# A nanobody interface on a Parabacteroides META domain-containing protein

An isoleucine in a loop of the target, a META domain-containing protein from Parabacteroides, offers a hydrophobic handle next to an acidic strand.

Target sequence: MKRVCVFLCLAVCFGCSDDSDNPEEQTQIETEQQWQLTAIVENGAEVATPGNCKTAYLILEEDGTFRGLVGVNQLDGTFDIDPISGKISFKYTMTQLGSLEPNVIEFEKMYMKLFGKIISYISSDDDLKLYYGDNSYLQYQIEEVEKL

Starting nanobody sequence: EVQLVESGGGLVQPGGSLRLSCAASGVTFGGSPVGWFRQAPGKGREFVATHYTLFGSVRTNYADSVKGRFTISRDNAGNSVYLQMNSLRAEDTAVYYCLFLDYSSGRDLFAPRYWGQGTQVTVSS

In silico complex, binder last:
Amino acid sequence: MKRVCVFLCLAVCFGCSDDSDNPEEQTQIETEQQWQLTAIVENGAEVATPGNCKTAYLILEEDGTFRGLVGVNQLDGTFDIDPISGKISFKYTMTQLGSLEPNVIEFEKMYMKLFGKIISYISSDDDLKLYYGDNSYLQYQIEEVEKL
Amino acid sequence: EVQLVESGGGLVQPGGSLRLSCAASGVTFGGSPVGWFRQAPGKGREFVATHYTLFGSVRTNYADSVKGRFTISRDNAGNSVYLQMNSLRAEDTAVYYCLFLDYSSGRDLFAPRYWGQGTQVTVSS
């Protein structure tokens, strides 16, 4: 089941499920909406990642801050977005945690090289493309996930 | 019904100035994104300038080719957006279009986009 909510929307996410019919109170599992990486596209074609690793997501907040994950490392920072021109930019710091999995290390390196080149975006429905070249982008889909 | 009416185009010599206007009816611009695009003969539409509010702050941006020469502004009382074009060059010759994204209707994925009819700018000696 997909839940669609874009960070620039001021309305409640898609007119689907509000299945909390329980009288308020109960403690509920906290969730958050993440743009989860589903593909890397270069020159119009999906490219392979080390070991098929795609462990990356972004959380874009209404106040202009963002958090992210790539492999085992976290990104924290801010973003600026222009919905008329489609320009987007990120400023961030990244943790320096190591991994024993070579594929994760190589994936983090590949992803961060491309993420640092992002200059524009296109979003539609539950899909986000962050462009690092003319026909080259990081492809994300929105998902609601349990907070850790 | 939403209508965007551009005006202020015309024929001008190189180095001259023009001020384009985009007046809206049937909708209030408010803080919603507005911008200007242009289309030269035989070319696609290209971005010129944007004026929007993001996270409580006003933002403006310009295409590199016009930066320093063009200024976008918004008049809340007149429900209008302007493009002041100074130091005009022959390559600025194009039809200029106003674009509005109506954020009052909710999500940015589905925000209605409205284009004006366009106004011709011709820079010629």

All structures here are predicted, and every binding outcome is computed from their interfaces rather than measured. Numbering is sequential along each chain and follows no antibody scheme.

The isoleucine, target Ile84, initially lies against binder Pro33, Phe37, Phe47, Thr50 and Leu99. Nearby, binder Thr50 hydrogen-bonds to target Asp82, and binder Arg59 pairs with target Asp80. Each design below applies script-chosen changes to the incumbent, the best binder so far.

## Around the target's Pro83–Ile84 loop

For the P33T design, predicted affinity falls sharply relative to the starting nanobody, which remains the incumbent. In CDR1, Pro33 rests against target Pro83 and Ile84, and with threonine no reliable binding arrangement emerges. The rigid, nonpolar ring probably fits this loop better than a branched side chain bearing a hydroxyl.

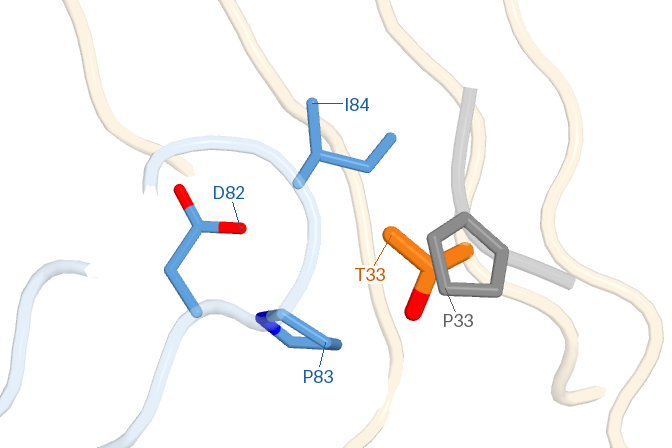
P33T beside target Asp82, Pro83 and Ile84, with the old side chain gray, the new one orange and target residues blue. Here and below, any dashes link polar atoms that lie close in one sampled model; only those that persist from model to model count as bonds in the text.

The next design combines P33L, T50S and L54D, and its modelled binding is far weaker than the incumbent's. Besides replacing the proline, it alters CDR2 residues Thr50, which meets target Asp82 and Ile84, and Leu54, which meets target Ile81. The binder cannot be placed with confidence, and the changes are dropped. An aspartate may be unwelcome near this acidic surface, although losing the proline could suffice.

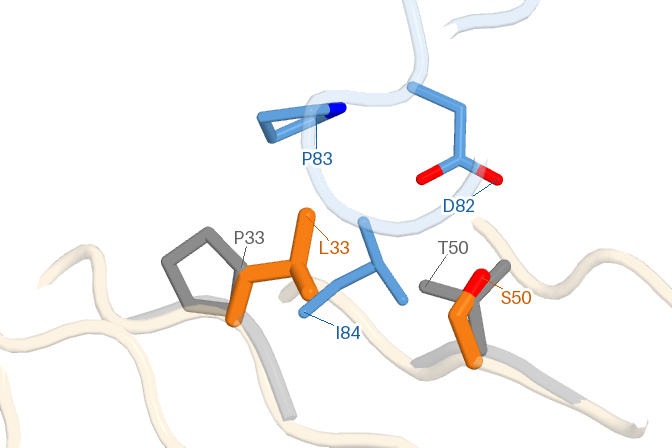
T50S and P33L with target Asp82, Pro83 and Ile84.

## CDR3 and the strand surface

Following L54F, L99V and L109F, the target is predicted to be bound far better, and all three changes carry forward. Binder positions 54 and 99 keep their respective target partners, Ile81 and Ile84. In CDR3, Leu109 lay against target Asp125, whereas Phe109, in a shifted pose, covers target Phe79, Ile81 and Pro83 and makes a backbone hydrogen bond to Tyr121. Binder Phe110 also leaves Asp125, for target Leu60 and Tyr121. Moving nonpolar groups onto a hydrophobic patch plausibly explains the gain, though no change is isolated.

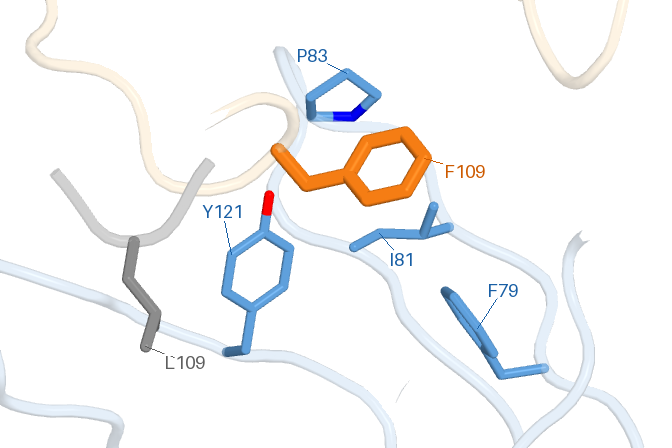
L109F with target Phe79, Ile81, Pro83 and Tyr121.

Computed affinity after G35S, D108S and F109W stands far below that of the incumbent, which is retained. Binder Gly35 only grazed target Ile84, and binder Asp108 sat near the like charge of target Glu62. Removing that repulsion ought to help, so crowding by Ser35 or Trp109 seems the likelier cause, but there is no dependable pose to confirm it.

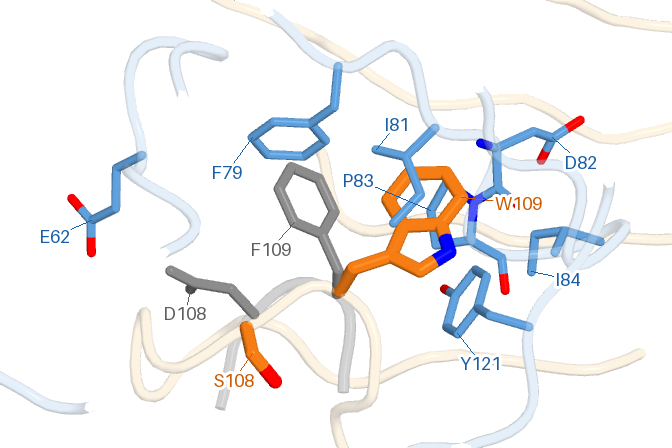
F109W and D108S with target Glu62, Phe79, Ile81, Pro83 and Tyr121.

## Target Asp80 and the rim near Pro83

For the R59T design, expected affinity falls, so arginine stays. This CDR2 residue forms a salt bridge with target Asp80, while the short, neutral threonine makes no lasting contact. The pose shifts, separating binder Phe109 from target Pro83 and binder Phe110 from target Leu60. New hydrogen bonds, including one from binder Asn61 to target Asp82, apparently do not compensate.

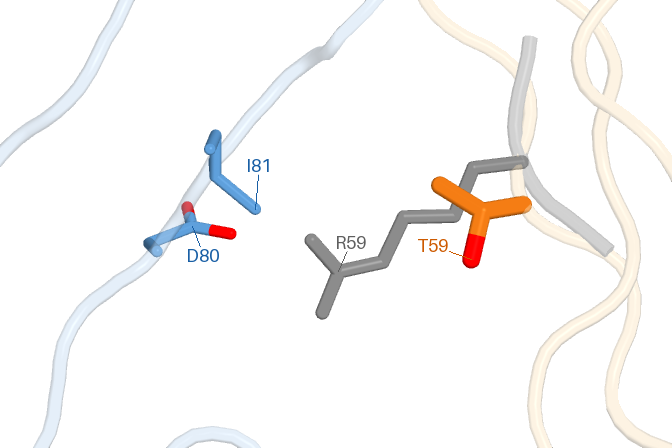
R59T with target Asp80 and Ile81.

The Y103G design is assessed next, and its predicted binding is stronger, making it the incumbent. In CDR3, Tyr103 merely brushed target Pro83, and glycine has no persistent contact. Elsewhere, binder Arg107 and Asp108 gain packing against target Ile142 and Glu62, respectively, while binder Phe110 leaves target Trp35. The direct contacts do not explain the gain; glycine may let the loop settle more comfortably.

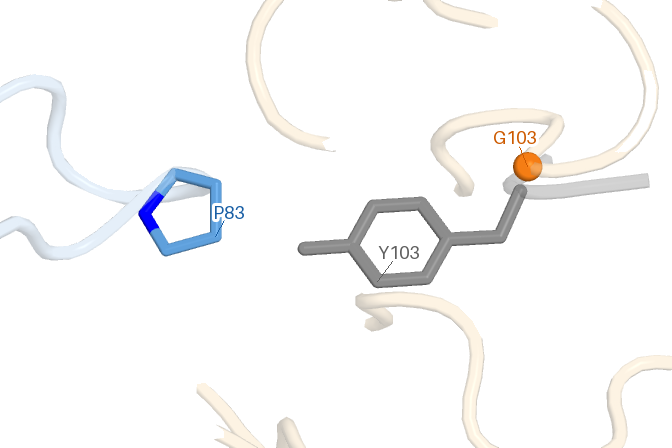
Y103G beside target Pro83.

## The CDRs along target Asp80–Ile84

Following F55M, L101Y and R113S, the target is expected to be bound about as well as by the incumbent, which keeps its place. As the pose shifts, binder position 55 moves from target Asp63 to Thr78, while position 101 stays on target Pro83. Ser113 loses the arginine's hydrogen bonds to the target backbone at Pro83 and Ile84, and binder Tyr52 switches its hydrogen bond from target Ile81 to Asp80. Gains and losses may cancel.

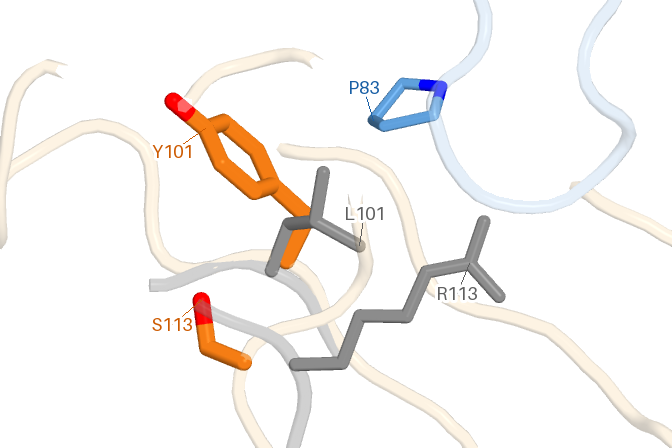
R113S and L101Y with target Pro83.

Modelled affinity after P33G, A111Y and R113Y lies far below the incumbent's, and none is kept. Binder Ala111 scarcely reached target Ser123, while Pro33 and Arg113 both held the target's Pro83–Ile84 loop. No trustworthy complex results. The outcome fits a need for proline at position 33, but bulky tyrosines in CDR3 could also contribute.

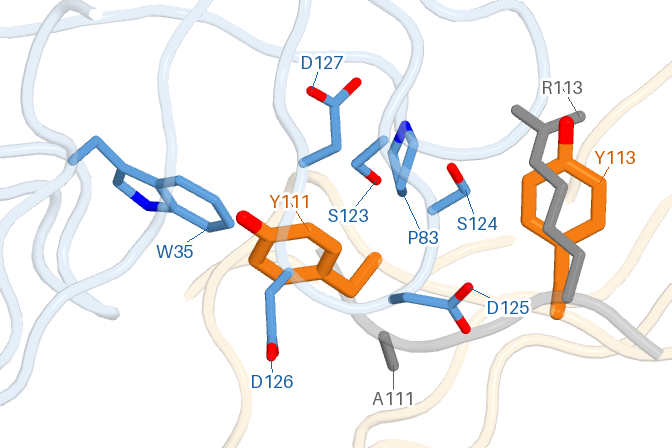
R113Y and A111Y with target Trp35, Pro83 and Ser123 through Asp127.

With T50M, R59H and F109M, predicted affinity drops steeply, leaving the incumbent unchanged. These changes remove the hydroxyl that bonds to target Asp82, the arginine that pairs with target Asp80 and the ring over target Ile81 and Pro83. The new pose is too uncertain to interpret, and any of these losses might be responsible.

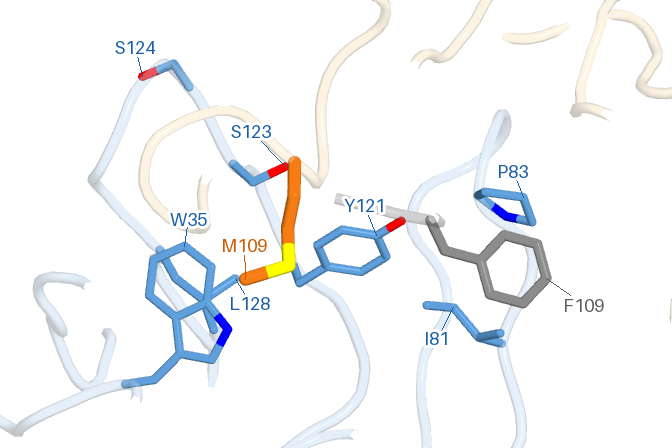
F109M with target Trp35, Ile81, Pro83, Tyr121 and Leu128.

The design carrying Y52M, F55W and R113Y has weaker computed binding than the incumbent and is set aside. In CDR2, Met52 still touches target Pro83 but loses the tyrosine's hydrogen bond to the Ile81 backbone. Binder Trp55 adds a bond to the backbone of target Asp63, and Tyr113 bonds to that of target Pro83 but no longer Ile84. Binder Arg107 also loses its contacts with target Asp125, Asp126 and Ile142. Lost polar interactions may outweigh the added ones.

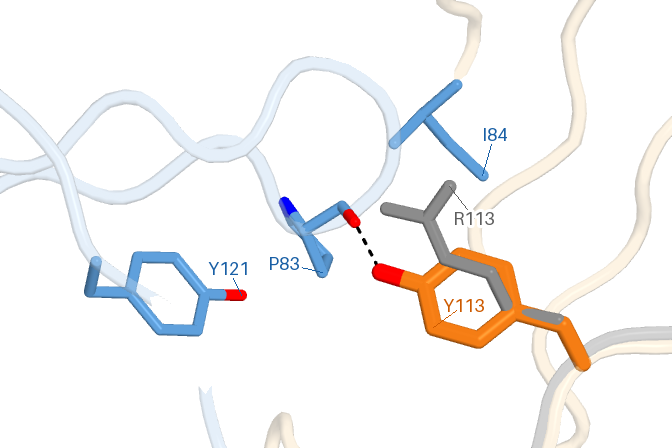
R113Y with target Pro83, Ile84 and Tyr121.

## CDR3 between target Glu62 and Tyr121

Following V99M, D108N and F110Q, the target is predicted to be bound far worse, so the incumbent stands. Binder Met99 remains on target Ile84, but the pose shifts, and Asn108 leaves target Glu62 to skim Pro83. Binder Phe110 nestled among target Leu60, Ile81, Tyr121 and Leu128; glutamine instead meets target Ser124 and the Asp125 backbone. Vacating that hydrophobic patch is a likely cost.

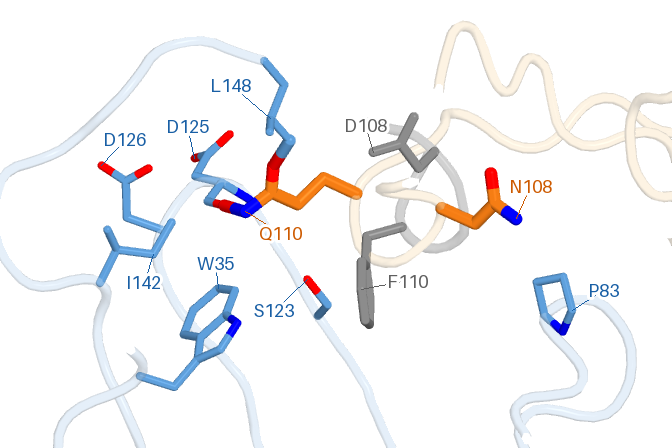
F110Q and D108N with target Trp35, Pro83, Ser123 and Asp125.

Expected affinity after R107L stands below the incumbent's, and the change is discarded. Binder Arg107 bonded to the backbone of target Asp125, formed a salt bridge with Asp126 and touched Ile142. Leucine exchanges these for target Phe79 in an altered pose, and that nonpolar contact appears too little to repay the loss.

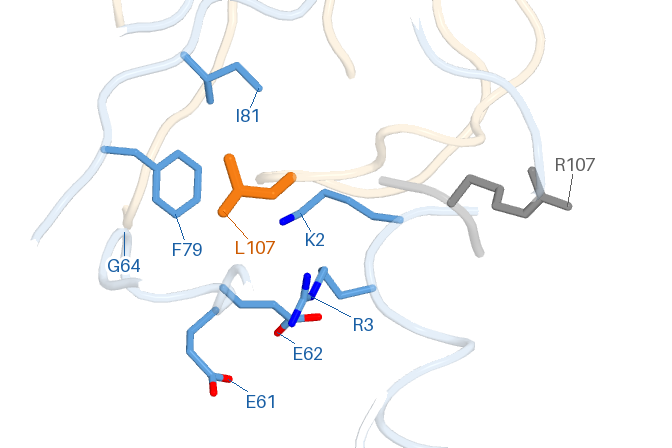
R107L with target Glu61, Glu62, Gly64, Phe79 and Ile81.

For the F110K design, computed affinity falls greatly, and phenylalanine is retained. Lysine finds no stable partner, and the binder shifts, its Phe37 leaving target Ile84 and its Phe54 leaving target Ile81. This isolated change suggests that the patch around target Leu60 and Leu128 needs a hydrophobic occupant and cannot offset the cost of burying a charge.

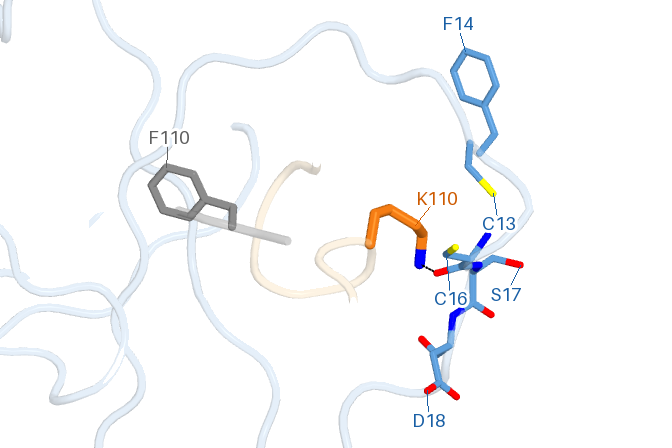
F110K with target Cys13, Phe14, Cys16, Ser17 and Asp18.

The next design joins F55L, R107W and D108H; its modelled binding is stronger, and it becomes the incumbent. Binder Leu55 keeps the contact with target Asp63. Trp107 gives up the arginine's partners to lie against target Glu61, Glu62 and Phe79, with a backbone hydrogen bond to Glu62. His108 makes no sustained contact but removes a negative charge near that glutamate. An indole broader than leucine and relief of repulsion may both help, though their shares are unresolved.

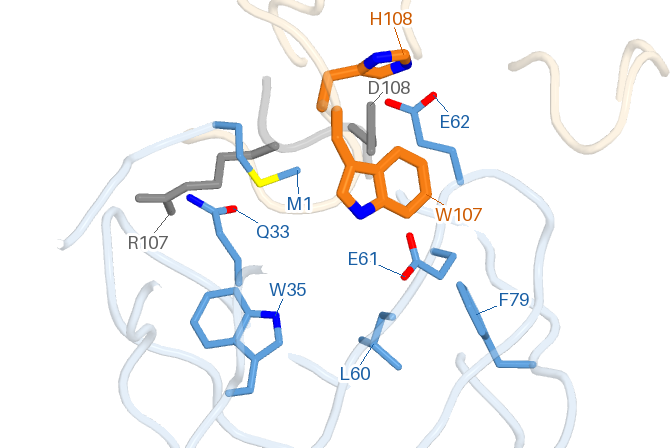
R107W and D108H with target Trp35, Leu60, Glu61, Glu62 and Phe79.

## CDR2 beside the target's Glu62–Asp63 turn

Following L55H, R59L and F109L, the target is expected to be bound far worse, and the changes are not adopted. Binder His55 adds hydrogen bonds to the target backbone at Glu62 and Asp63, but Leu59 loses the salt bridge to target Asp80. Leu109 leaves target Ile81 and Pro83, lying against Tyr121 with a backbone bond to Ser123. The added bonds seem a poor substitute for the charge pair and aromatic packing.

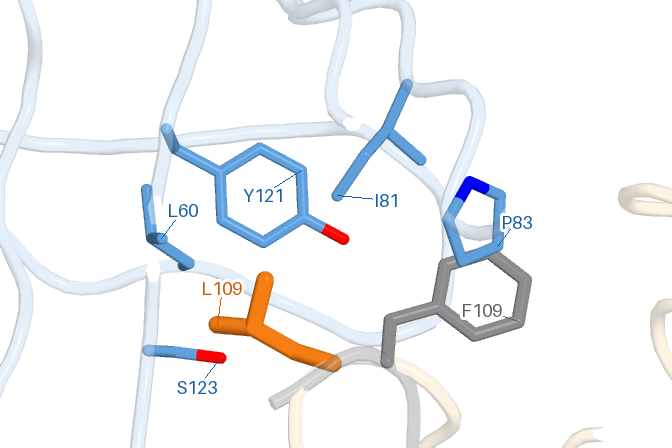
F109L with target Leu60, Ile81, Pro83, Tyr121 and Ser123.

Predicted affinity after F54I stands below the incumbent's, so Phe54 stays. Its ring spans target Gly64, Phe79 and Ile81, whereas isoleucine only grazes target Glu62. Binder Tyr52 also loses packing, and Arg59 loses its salt bridge. The shorter, branched side chain probably cannot cover this surface or support its CDR2 neighbours as well.

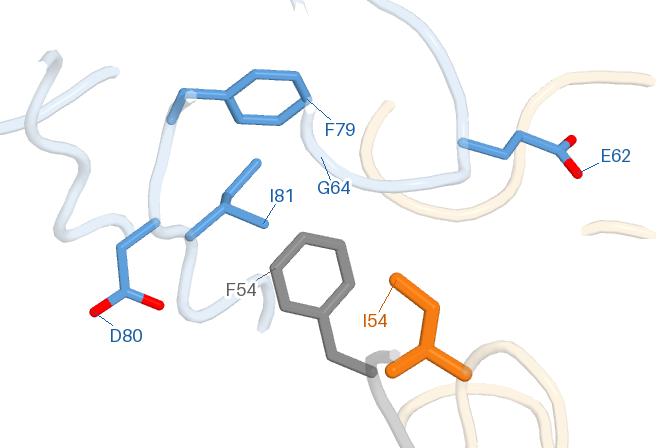
F54I with target Glu62, Gly64, Phe79, Asp80 and Ile81.

## The whole interface

The best design overall carries L54F, F55L, L99V, Y103G, R107W, D108H and L109F. Its interface is modelled with confidence, and its predicted binding is far stronger than that of the start.

Final sequence: EVQLVESGGGLVQPGGSLRLSCAASGVTFGGSPVGWFRQAPGKGREFVATHYTFLGSVRTNYADSVKGRFTISRDNAGNSVYLQMNSLRAEDTAVYYCVFLDGSSGWHFFAPRYWGQGTQVTVSS

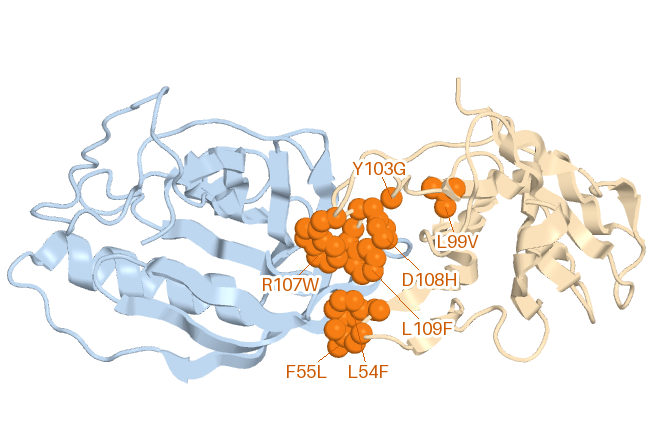
The final complex, with the target pale blue, the binder pale orange and side chains that differ from the start as orange spheres.

The predictions favor a nonpolar cradle for target Pro83 and Ile84, built from binder Pro33, Val99 and the untested framework residues Phe37 and Phe47. Beside it, they favor Arg59 opposite target Asp80. Binder Thr50 and Tyr52 supply hydrogen bonds here, though neither is varied alone, and Arg113 appears replaceable in at least one combination.

On the target's strands, the predictions favor aromatic binder residues: Phe54 over target Phe79 and Ile81, Phe109 over Ile81 and Pro83, and Phe110 among Trp35, Leu60, Tyr121 and Leu128. Single changes support positions 54 and 110, while the evidence for 109 comes from combinations. Glycine is preferred to tyrosine at binder position 103, and Trp107, His108 and Leu55 are favored as a set.

The changes to avoid, on these predictions, are replacing binder Pro33, removing the Arg59 charge, shrinking Phe54, exchanging Arg107 for leucine, and putting a polar or charged side chain at position 110.